# Substitutions in a nanobody designed against a DUF4180 protein

The target was a DUF4180 domain-containing protein from Bdellovibrionales.

Target sequence, possibly a single domain of the protein: MATNIHEYNGKKIAEITGSGIIVGAVNDAMQIMMDQSYAGVRRVIFHKSNVVDDFFDLKTRLLGDLLQKAANYKIKIAFIGDFSTIDSKSLKAFITESNQGKQTFFTETVSAALTALTKP

Starting nanobody, numbered sequentially rather than by an antibody scheme: QVQLQESGGGLVQAGGSLRLSCAASGRTSSRYIIGWFRQAPGKEREFVATINWSDGSTYYTDSVKGRFTISRDNAKNTVYLQMNSLKPDDTAVYYCAALLIPVRSVGNPDLYEYWGQGTQVTVSS

Folding the sequences together gives this model.
């Protein structure tokens, strides 16, 4: 696991990179986000390929639980990956709404994630 | 998993009252929002009311404010919709639904993962 710190539009963003699953449970993501928050970084990027697929099945409640905790700690998240093949009607609707908000973003590229995470 | 079952529908005269129940089974502690929707013949499913399971906060569509009250009984894992001053325009199949992710647009039915089977409410003039 490696952490790339970006500076974009005057904000620091932590991109989490590596091979295989880095986030297998809510606590794995929370530990990373708390470590970054302690260092003054409250915007975190995860790659979809580093997150166990169960997060993107809303019925597991993993994503919902993670996002509620992130909101409680005022941490913004972006997930980078290919979300075009999602079959779930509810997840598709959430991704559309979430991308128009300010807290959680689903993008295909790091550049898009940096832009989304730093909008006023 | 959450399973939802509505009950309490029926035929009632305009000005009357009904209480709908939505019994939830399965894991209840991780639910975020329970909502009521309704669908009249030939119309799209529309938002009626929601209650946040954790803090009890509520939201209502404008056409039912002051007439309908959503409430919960955590011991019975049940959400209620008390419908007073019923009008013929309230005639519909009423559905309860569970939202498993934090959102702003609680009235968008596409966001809800679990749905009950529906209960018919018919308000005669």
């Amino acid at each position: 696991m490696a952490t790339n710190i970006h500076e974009y539009n005057g904000k620091k963003i932590a991109e989490i990179t590596g091979s295989g699953i880095i986030v297998g449970a809510v606590n794995d993501a929370m530990q990373i986000m708390m470590d970054q928050s302690y260092a003054g970084v409250r915007r975190v990027i995860f790659h979809k390929s580093n997150v166990v697929d169960d997060f993107f099945d809303l019925k597991t409640r993993l994503l919902g639980d993670l996002l509620q905790k992130a909101a409680n700690y005022k941490i913004k998240i972006a997930f980078i990956g290919d979300f075009s093949t999602i079959d779930s009607k509810s997840l598709k609707a959430f991704i559309t709404e979430s991308n128009q908000g300010k807290q959680t973003f689903f993008t295909e590229t790091v550049s898009a994630a940096l832009t989304a995470l730093t909008k006023p | 998993q959450v399973q939802l079952q509505e009950s309490g529908g029926g035929l009632v005269q305009a000005g009357g009252s009904l209480r709908l129940s939505c019994a939830a089974s399965g894991r209840t502690s991780s639910r975020y929002i329970i909502g009521w929707f309704r669908q009249a013949p030939g119309k799209e499913r529309e938002f009626v009311a929601t209650i946040n399971w954790s803090d009890g906060s509520t939201y209502y569509t404008d056409s039912v404010k002051g007439r309908f009250t959503i409430s919960r009984d955590n011991a019975k894992n049940t959400v209620y919709l008390q419908m007073n001053s019923l009008k013929p325009d309230d005639t519909a199949v009423y559905y309860c639904a569970a939202l498993l992710i934090p959102v702003r647009s609680v009235g968008n039915p596409d966001l809800y993962e679990y749905w009950g089977q529906g209960t018919q409410v018919t308000v005669s003039s």

All structures and outcomes here came from a structure prediction model, not from measurement, and real binding may differ.

## Step 1: R104H+L111N

The CDR3 pair R104H+L111N was predicted to be severely damaging relative to the starting design, which remained the reference, meaning the best design so far. The binder's Arg104 had made a backbone hydrogen bond to target Glu97, while Leu111 had rested against Ala93 and Phe94 on a target helix.

The variant could not be placed with confidence, so its contacts were unknown. A polar asparagine is probably a poor partner for a methyl group and an aromatic ring, but the two substitutions were not tested separately.

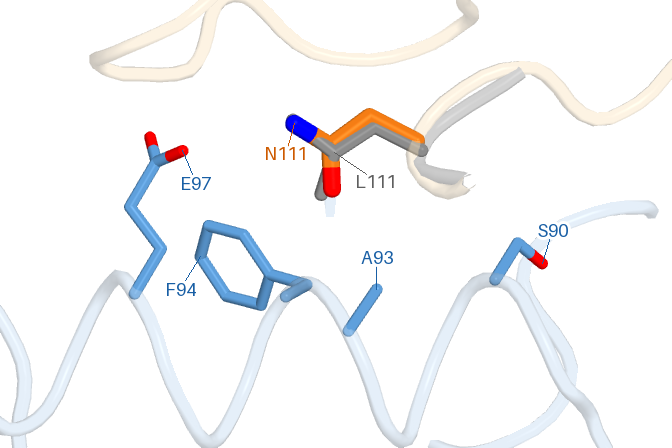
Close-up of L111N with the variant laid onto the earlier design's pose, showing the old side chain in gray, the new one in orange, and target Ser90, Ala93, Phe94 and Glu97 in blue. These views use one predicted model apiece and draw its polar contacts as dashes; the text follows the consensus of the predictions, so the two can differ.

## Step 2: L111I

L111I was computed to be unfavorable and was not kept. Isoleucine has the same size and hydrophobic character as leucine, yet the fit against target Ala93 and Phe94 gave way to an uncertain pose. Moving the branch next to the backbone changes where the methyl groups can reach, which suggested that this patch selected for shape as well as hydrophobicity.

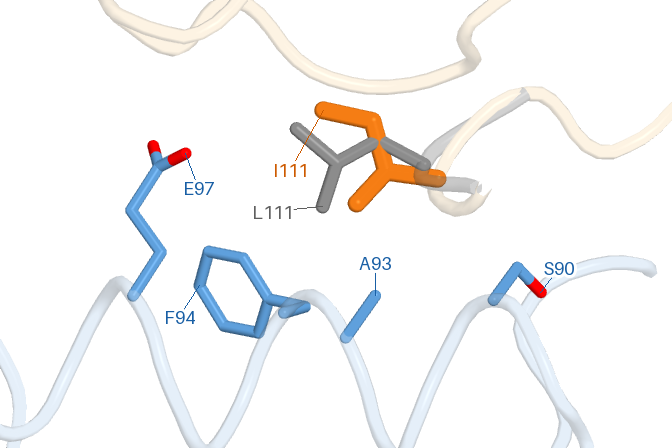
L111I beside target Ala93 and Phe94, with the variant superimposed on the earlier design's pose.

## Step 3: Y32F+V103Q

Together, Y32F+V103Q were predicted to destabilize the complex strongly, and the reference stood. Tyr32 in CDR1 had only grazed target Arg61, whereas Val103 in CDR3 had sat against target Phe94. No reliable arrangement emerged for the variant. Putting an amide where valine had covered the ring was a plausible cause, although losing the tyrosine hydroxyl may also have mattered.

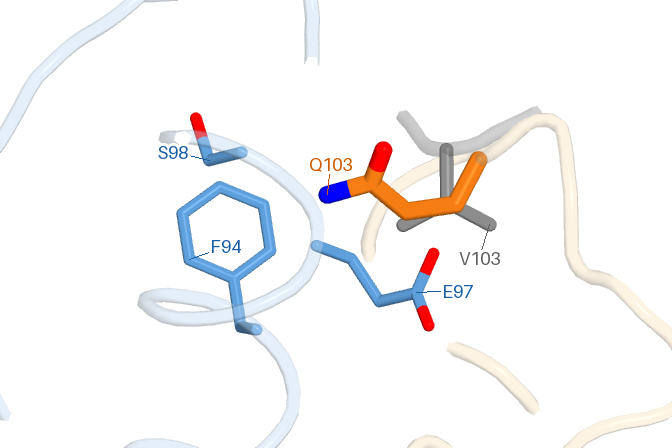
V103Q shown with target Phe94, Glu97 and Ser98.

## Step 4: S30N

In CDR1, S30N was predicted to be tolerated, with essentially no change, and the reference kept its serine. Neither Ser30 nor the new asparagine held a persistent contact with the target. In this setting, exchanging one small polar side chain for another apparently had little to act on.

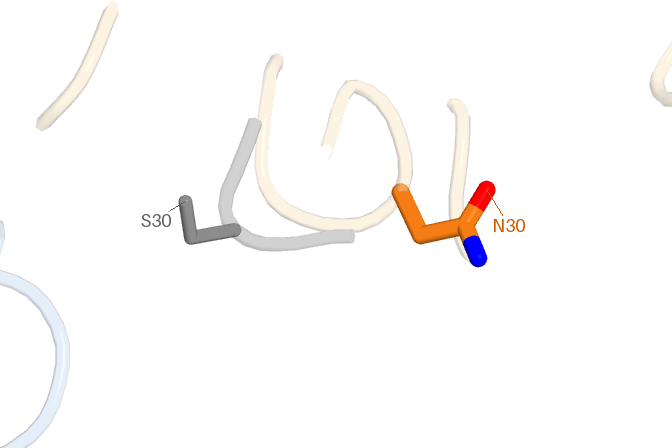
S30N with the old binder laid onto the new pose and no target residue near enough to be drawn.

## Step 5: L100F+I101F

A heavily damaging effect was predicted for L100F+I101F, and both CDR3 substitutions were dropped. The binder's Ile101 had nestled among target Leu63, Gly64, Leu67 and Phe94. Its neighbor Leu100 had brushed target Leu58, Lys59 and Gly64.

With two phenylalanines there, the binding mode became uncertain. A glycine in a helix leaves a shallow hollow that an aliphatic side chain can fill, and two rigid rings may have been too bulky for the surface around it. Either substitution could have been responsible.

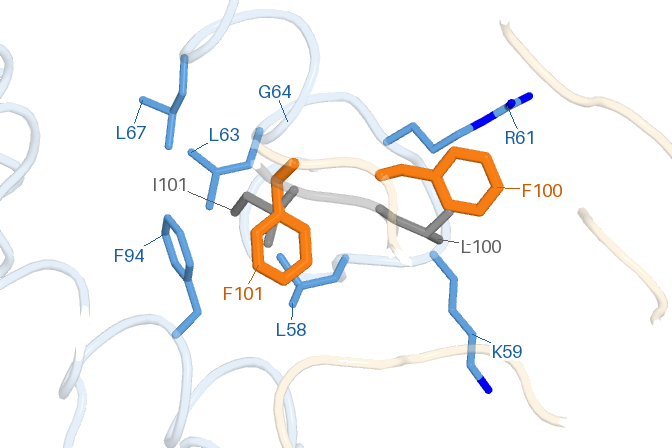
L100F+I101F among target Leu58, Lys59, Arg61, Leu63, Gly64, Leu67 and Phe94.

## Step 6: Y32L

Y32L was computed to be highly unfavorable, so tyrosine stayed. The binder's Tyr32 had made only marginal contact with target Arg61, and the leucine variant gave no dependable pose. The contacts did not explain so large a loss. The aromatic ring may have helped support the binder's own loops.

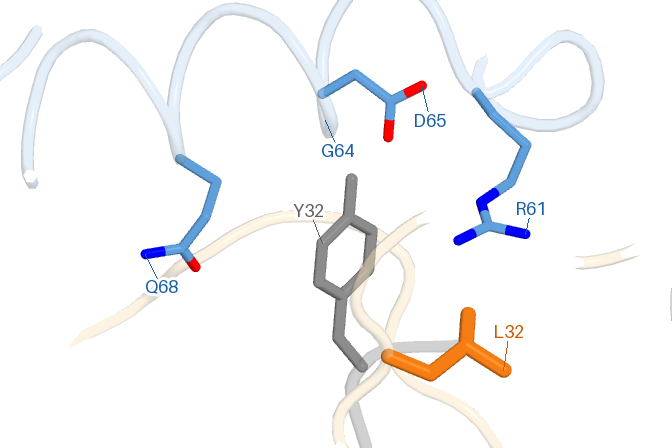
Y32L with target Arg61, Gly64, Asp65 and Gln68.

## Step 7: L111F

L111F was predicted to destabilize the complex greatly and was discarded. Where the binder's leucine had fitted against target Ala93 and Phe94, the larger ring left no trustworthy interface to inspect. Stacking on Phe94 would need both room and a suitable angle. Taken with L111I, the result pointed to a site closely matched to leucine.

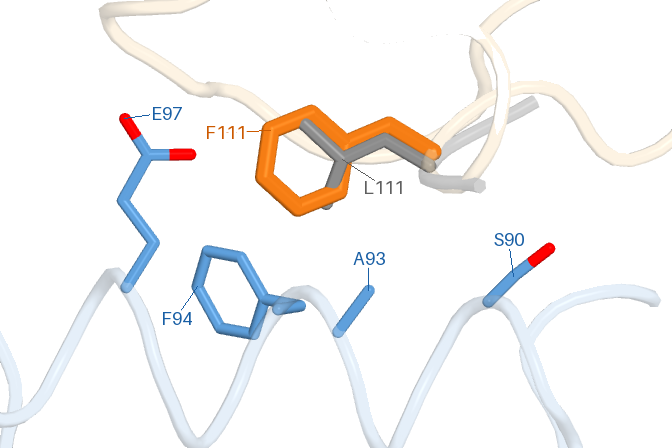
L111F next to target Ser90, Ala93, Phe94 and Glu97.

## Step 8: S105Y

The CDR3 substitution S105Y was predicted to be very damaging, leaving the reference unchanged. Ser105 had been hydrogen-bonded to target Glu97 through both backbone and side chain, but the tyrosine variant had no well-defined position on the target. Tyrosine carries its hydroxyl much farther from the main chain, so it probably could not reproduce serine's compact hold on the carboxylate.

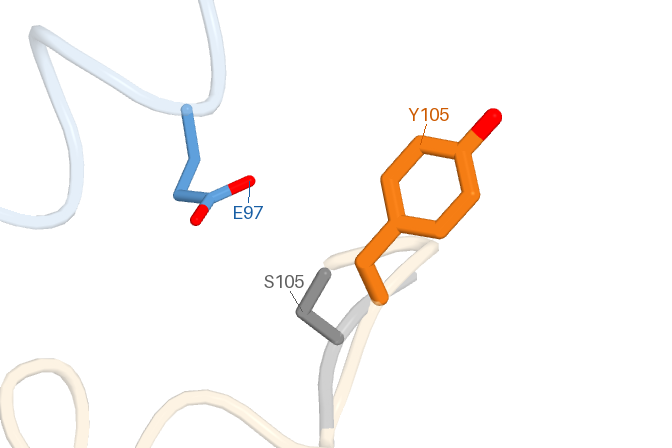
S105Y and target Glu97.

## Step 9: R27L+E113G

R27L+E113G was computed to be strongly unfavorable, and neither substitution went forward. Arg27 in CDR1 had lain against target Arg61, bringing two positive charges together. Glu113 in CDR3 had leaned on target Lys59, formed a salt bridge with it and hydrogen-bonded to target Ser90.

The variant's placement was too uncertain to assign contacts. Glycine removes the glutamate's side-chain interactions and loosens the backbone, which may have outweighed any relief of repulsion. The effect of R27L alone remained unknown.

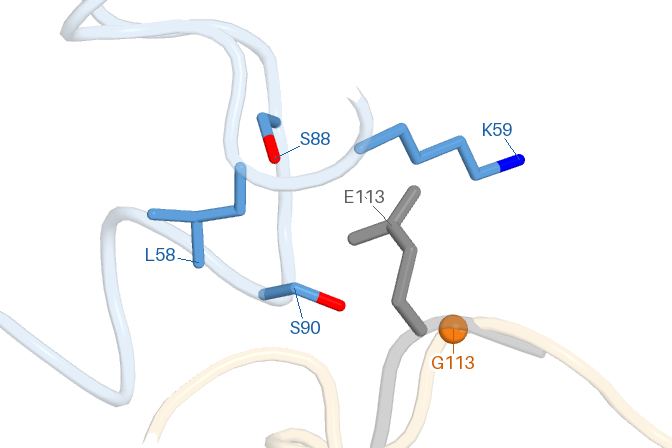
E113G with target Leu58, Lys59, Ser88 and Ser90.

## Step 10: P102V

P102V was predicted to stabilize the complex, and the variant became the reference. Pro102 in CDR3 had pressed against target Gly64, Leu67 and Gln68, whereas valine only skimmed Gln68 and Phe94.

The neighboring contacts shifted too. Binder Leu100 now settled against target Lys59, and binder Ile101 gained target Leu58 while giving up Leu67. Releasing proline's backbone constraint may have let the loop seat itself better, even though the substituted residue touched the target less.

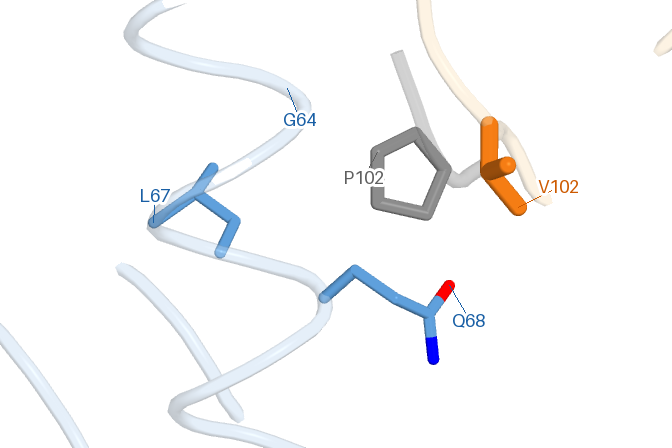
P102V alongside target Gly64, Leu67 and Gln68.

## Step 11: R31I+I33R

Added to P102V, the CDR1 pair R31I+I33R was predicted to be advantageous and was carried forward. The binder's Arg31 had held its positive charge near target Arg61, and isoleucine replaced that with a light, uncharged contact. Binder Ser30 also came to rest on Arg61, while position 33 had no consistent target contact as either isoleucine or arginine.

Relief of charge repulsion was the simplest reading, but no variant separated it from an indirect effect of I33R.

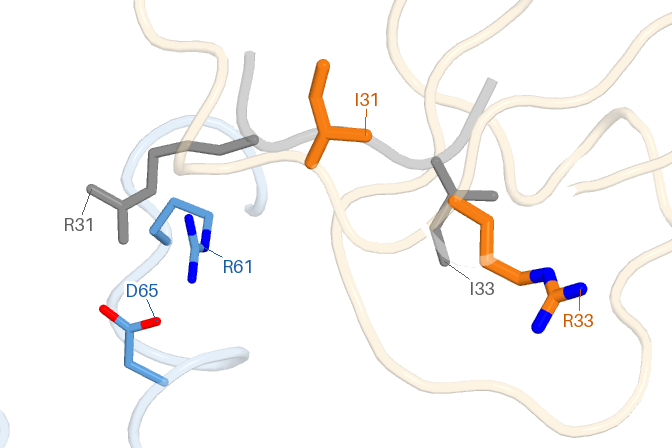
R31I+I33R with target Arg61 and Asp65.

## Step 12: S30D+L100A

For S30D+L100A, the prediction was a sharply destabilized complex, and the pair was set aside. In the reference, binder Ser30 had lain against target Arg61 and made a backbone hydrogen bond to it. Binder Leu100 had lightly touched target Leu58, Lys59 and Arg61.

An aspartate near an arginine looks complementary, yet no convincing pose resulted. Alanine may have left a gap where leucine had been, or aspartate may have disturbed CDR1.

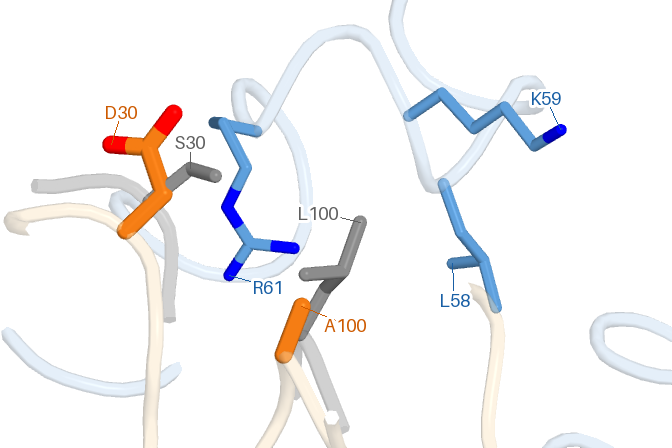
S30D+L100A with target Leu58, Lys59 and Arg61.

## Step 13: Y114K

Y114K, at the end of CDR3, was computed to be very unfavorable and was not adopted. Tyr114 had lain along target Lys59, and the lysine variant could not be positioned reliably. An aromatic ring suits the long aliphatic stem of a lysine. A second lysine would remove that surface and probably add repulsion beside the salt bridge made by binder Glu113.

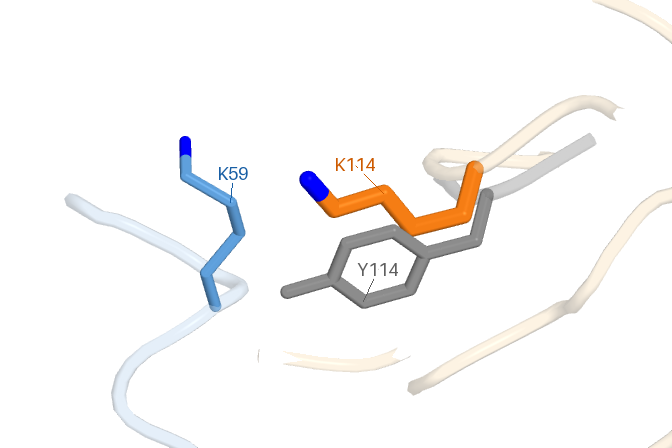
Y114K and target Lys59.

## Step 14: V102I

V102I was predicted to be damaging, so the reference retained valine. By then, binder Val102 had only a glancing contact with target Phe94, whereas isoleucine made a firmer one with target Gln68. Proline had also rested on Gln68 and fared worse than valine, so leaning on that residue may have held the rest of CDR3 in a less favorable position.

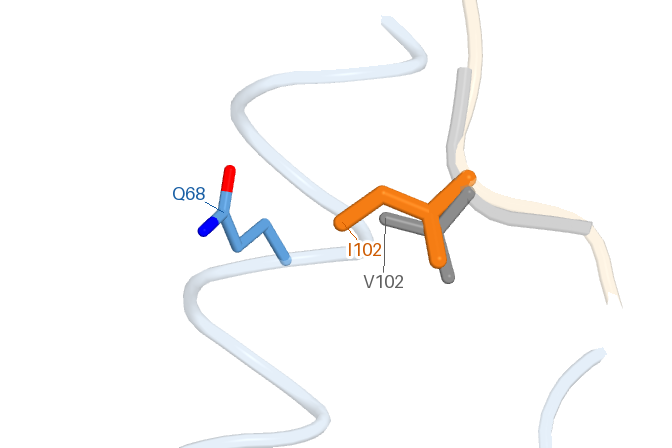
V102I beside target Gln68.

## Step 15: S30N

On the reference carrying R31I+I33R+P102V, S30N was computed to be favorable and was kept. Binder Ser30 had offered target Arg61 both packing and a backbone hydrogen bond. Asn30 retained only the packing, so its contacts did not by themselves explain the gain.

The same substitution had been neutral in step 4, when position 30 had no lasting contact with the target. The intervening changes had apparently brought it to where its side chain mattered.

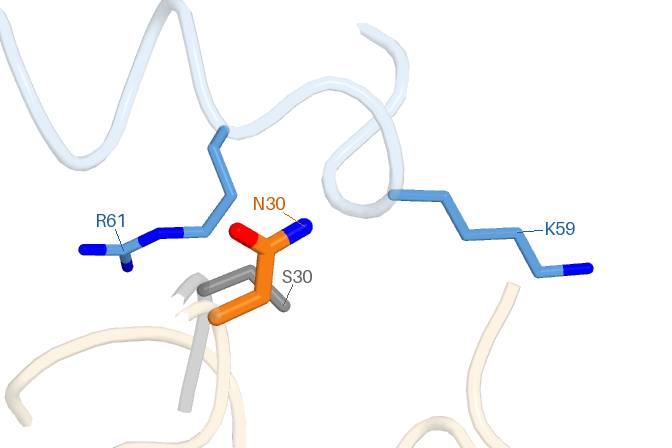
S30N with target Lys59 and Arg61.

## Step 16: I101T

I101T was predicted to destabilize the complex severely and was rejected. Binder Ile101 had spanned target Leu58, Gly64 and Phe94, but threonine reached only Phe94. New packing between binder Leu100 and target Arg61 did not compensate. Threonine keeps the branch near the backbone but is shorter and polar, and it probably left this hydrophobic site underfilled.

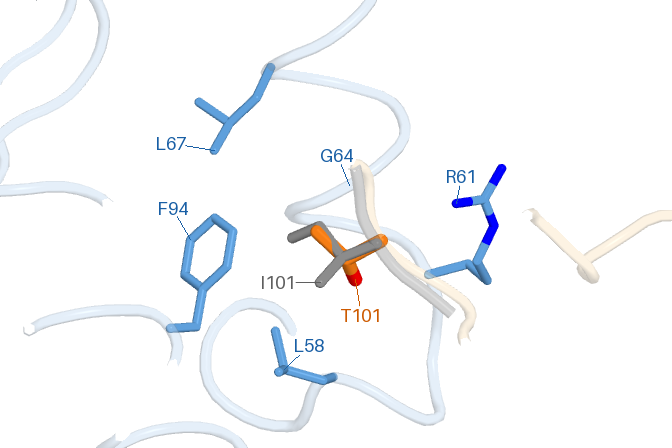
I101T among target Leu58, Arg61, Gly64, Leu67 and Phe94.

## The resulting design: S30N+R31I+I33R+P102V

The best design overall was the one from step 15. It was computed to be far more favorable than the start, and its interface was predicted with confidence.

Final sequence: QVQLQESGGGLVQAGGSLRLSCAASGRTSNIYRIGWFRQAPGKEREFVATINWSDGSTYYTDSVKGRFTISRDNAKNTVYLQMNSLKPDDTAVYYCAALLIVVRSVGNPDLYEYWGQGTQVTVSS

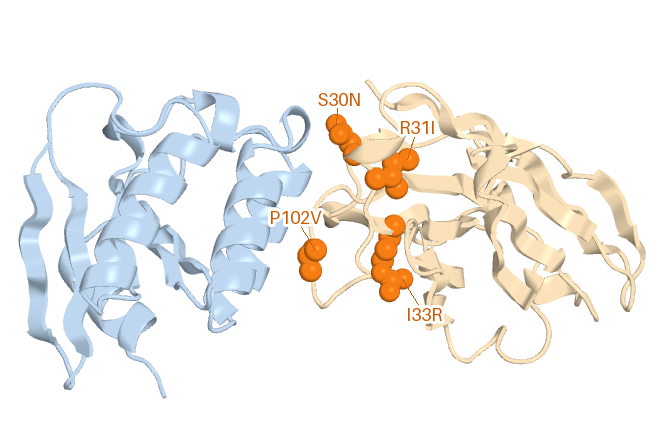
The whole final complex, with the target in pale blue, the binder in pale orange and the side chains that differ from the start as orange spheres.

## What this target wants from a binder

The predictions favored an interface carried mainly by CDR3, with aliphatic side chains around target Phe94: isoleucine at binder position 101, valine at 103 and leucine at 111. Fit appeared to be strict, since I101T, L111I and L111F were each unfavorable alone. At position 102, valine was preferred to both proline and isoleucine despite making little contact.

Around that core, the favored designs kept a set of polar anchors. Binder Arg104 and the small Ser105 hydrogen-bonded to target Glu97, and binder Asp110 and Glu113 formed salt bridges with target Lys89 and Lys59, respectively. Binder Leu100 and Tyr114 also lay against Lys59. Single substitutions supported the roles of Ser105 and Tyr114, whereas positions 100, 103, 104 and 113 were changed only in pairs and Asp110 was never varied.

In CDR1, near target Arg61, the predictions favored keeping Tyr32, introducing Ile31 together with Arg33, and placing asparagine at 30 once that position reached the target. They argued against a small polar residue at 101, reshaping Leu111, a bulky side chain at 105, and a positive charge at 114 facing target Lys59.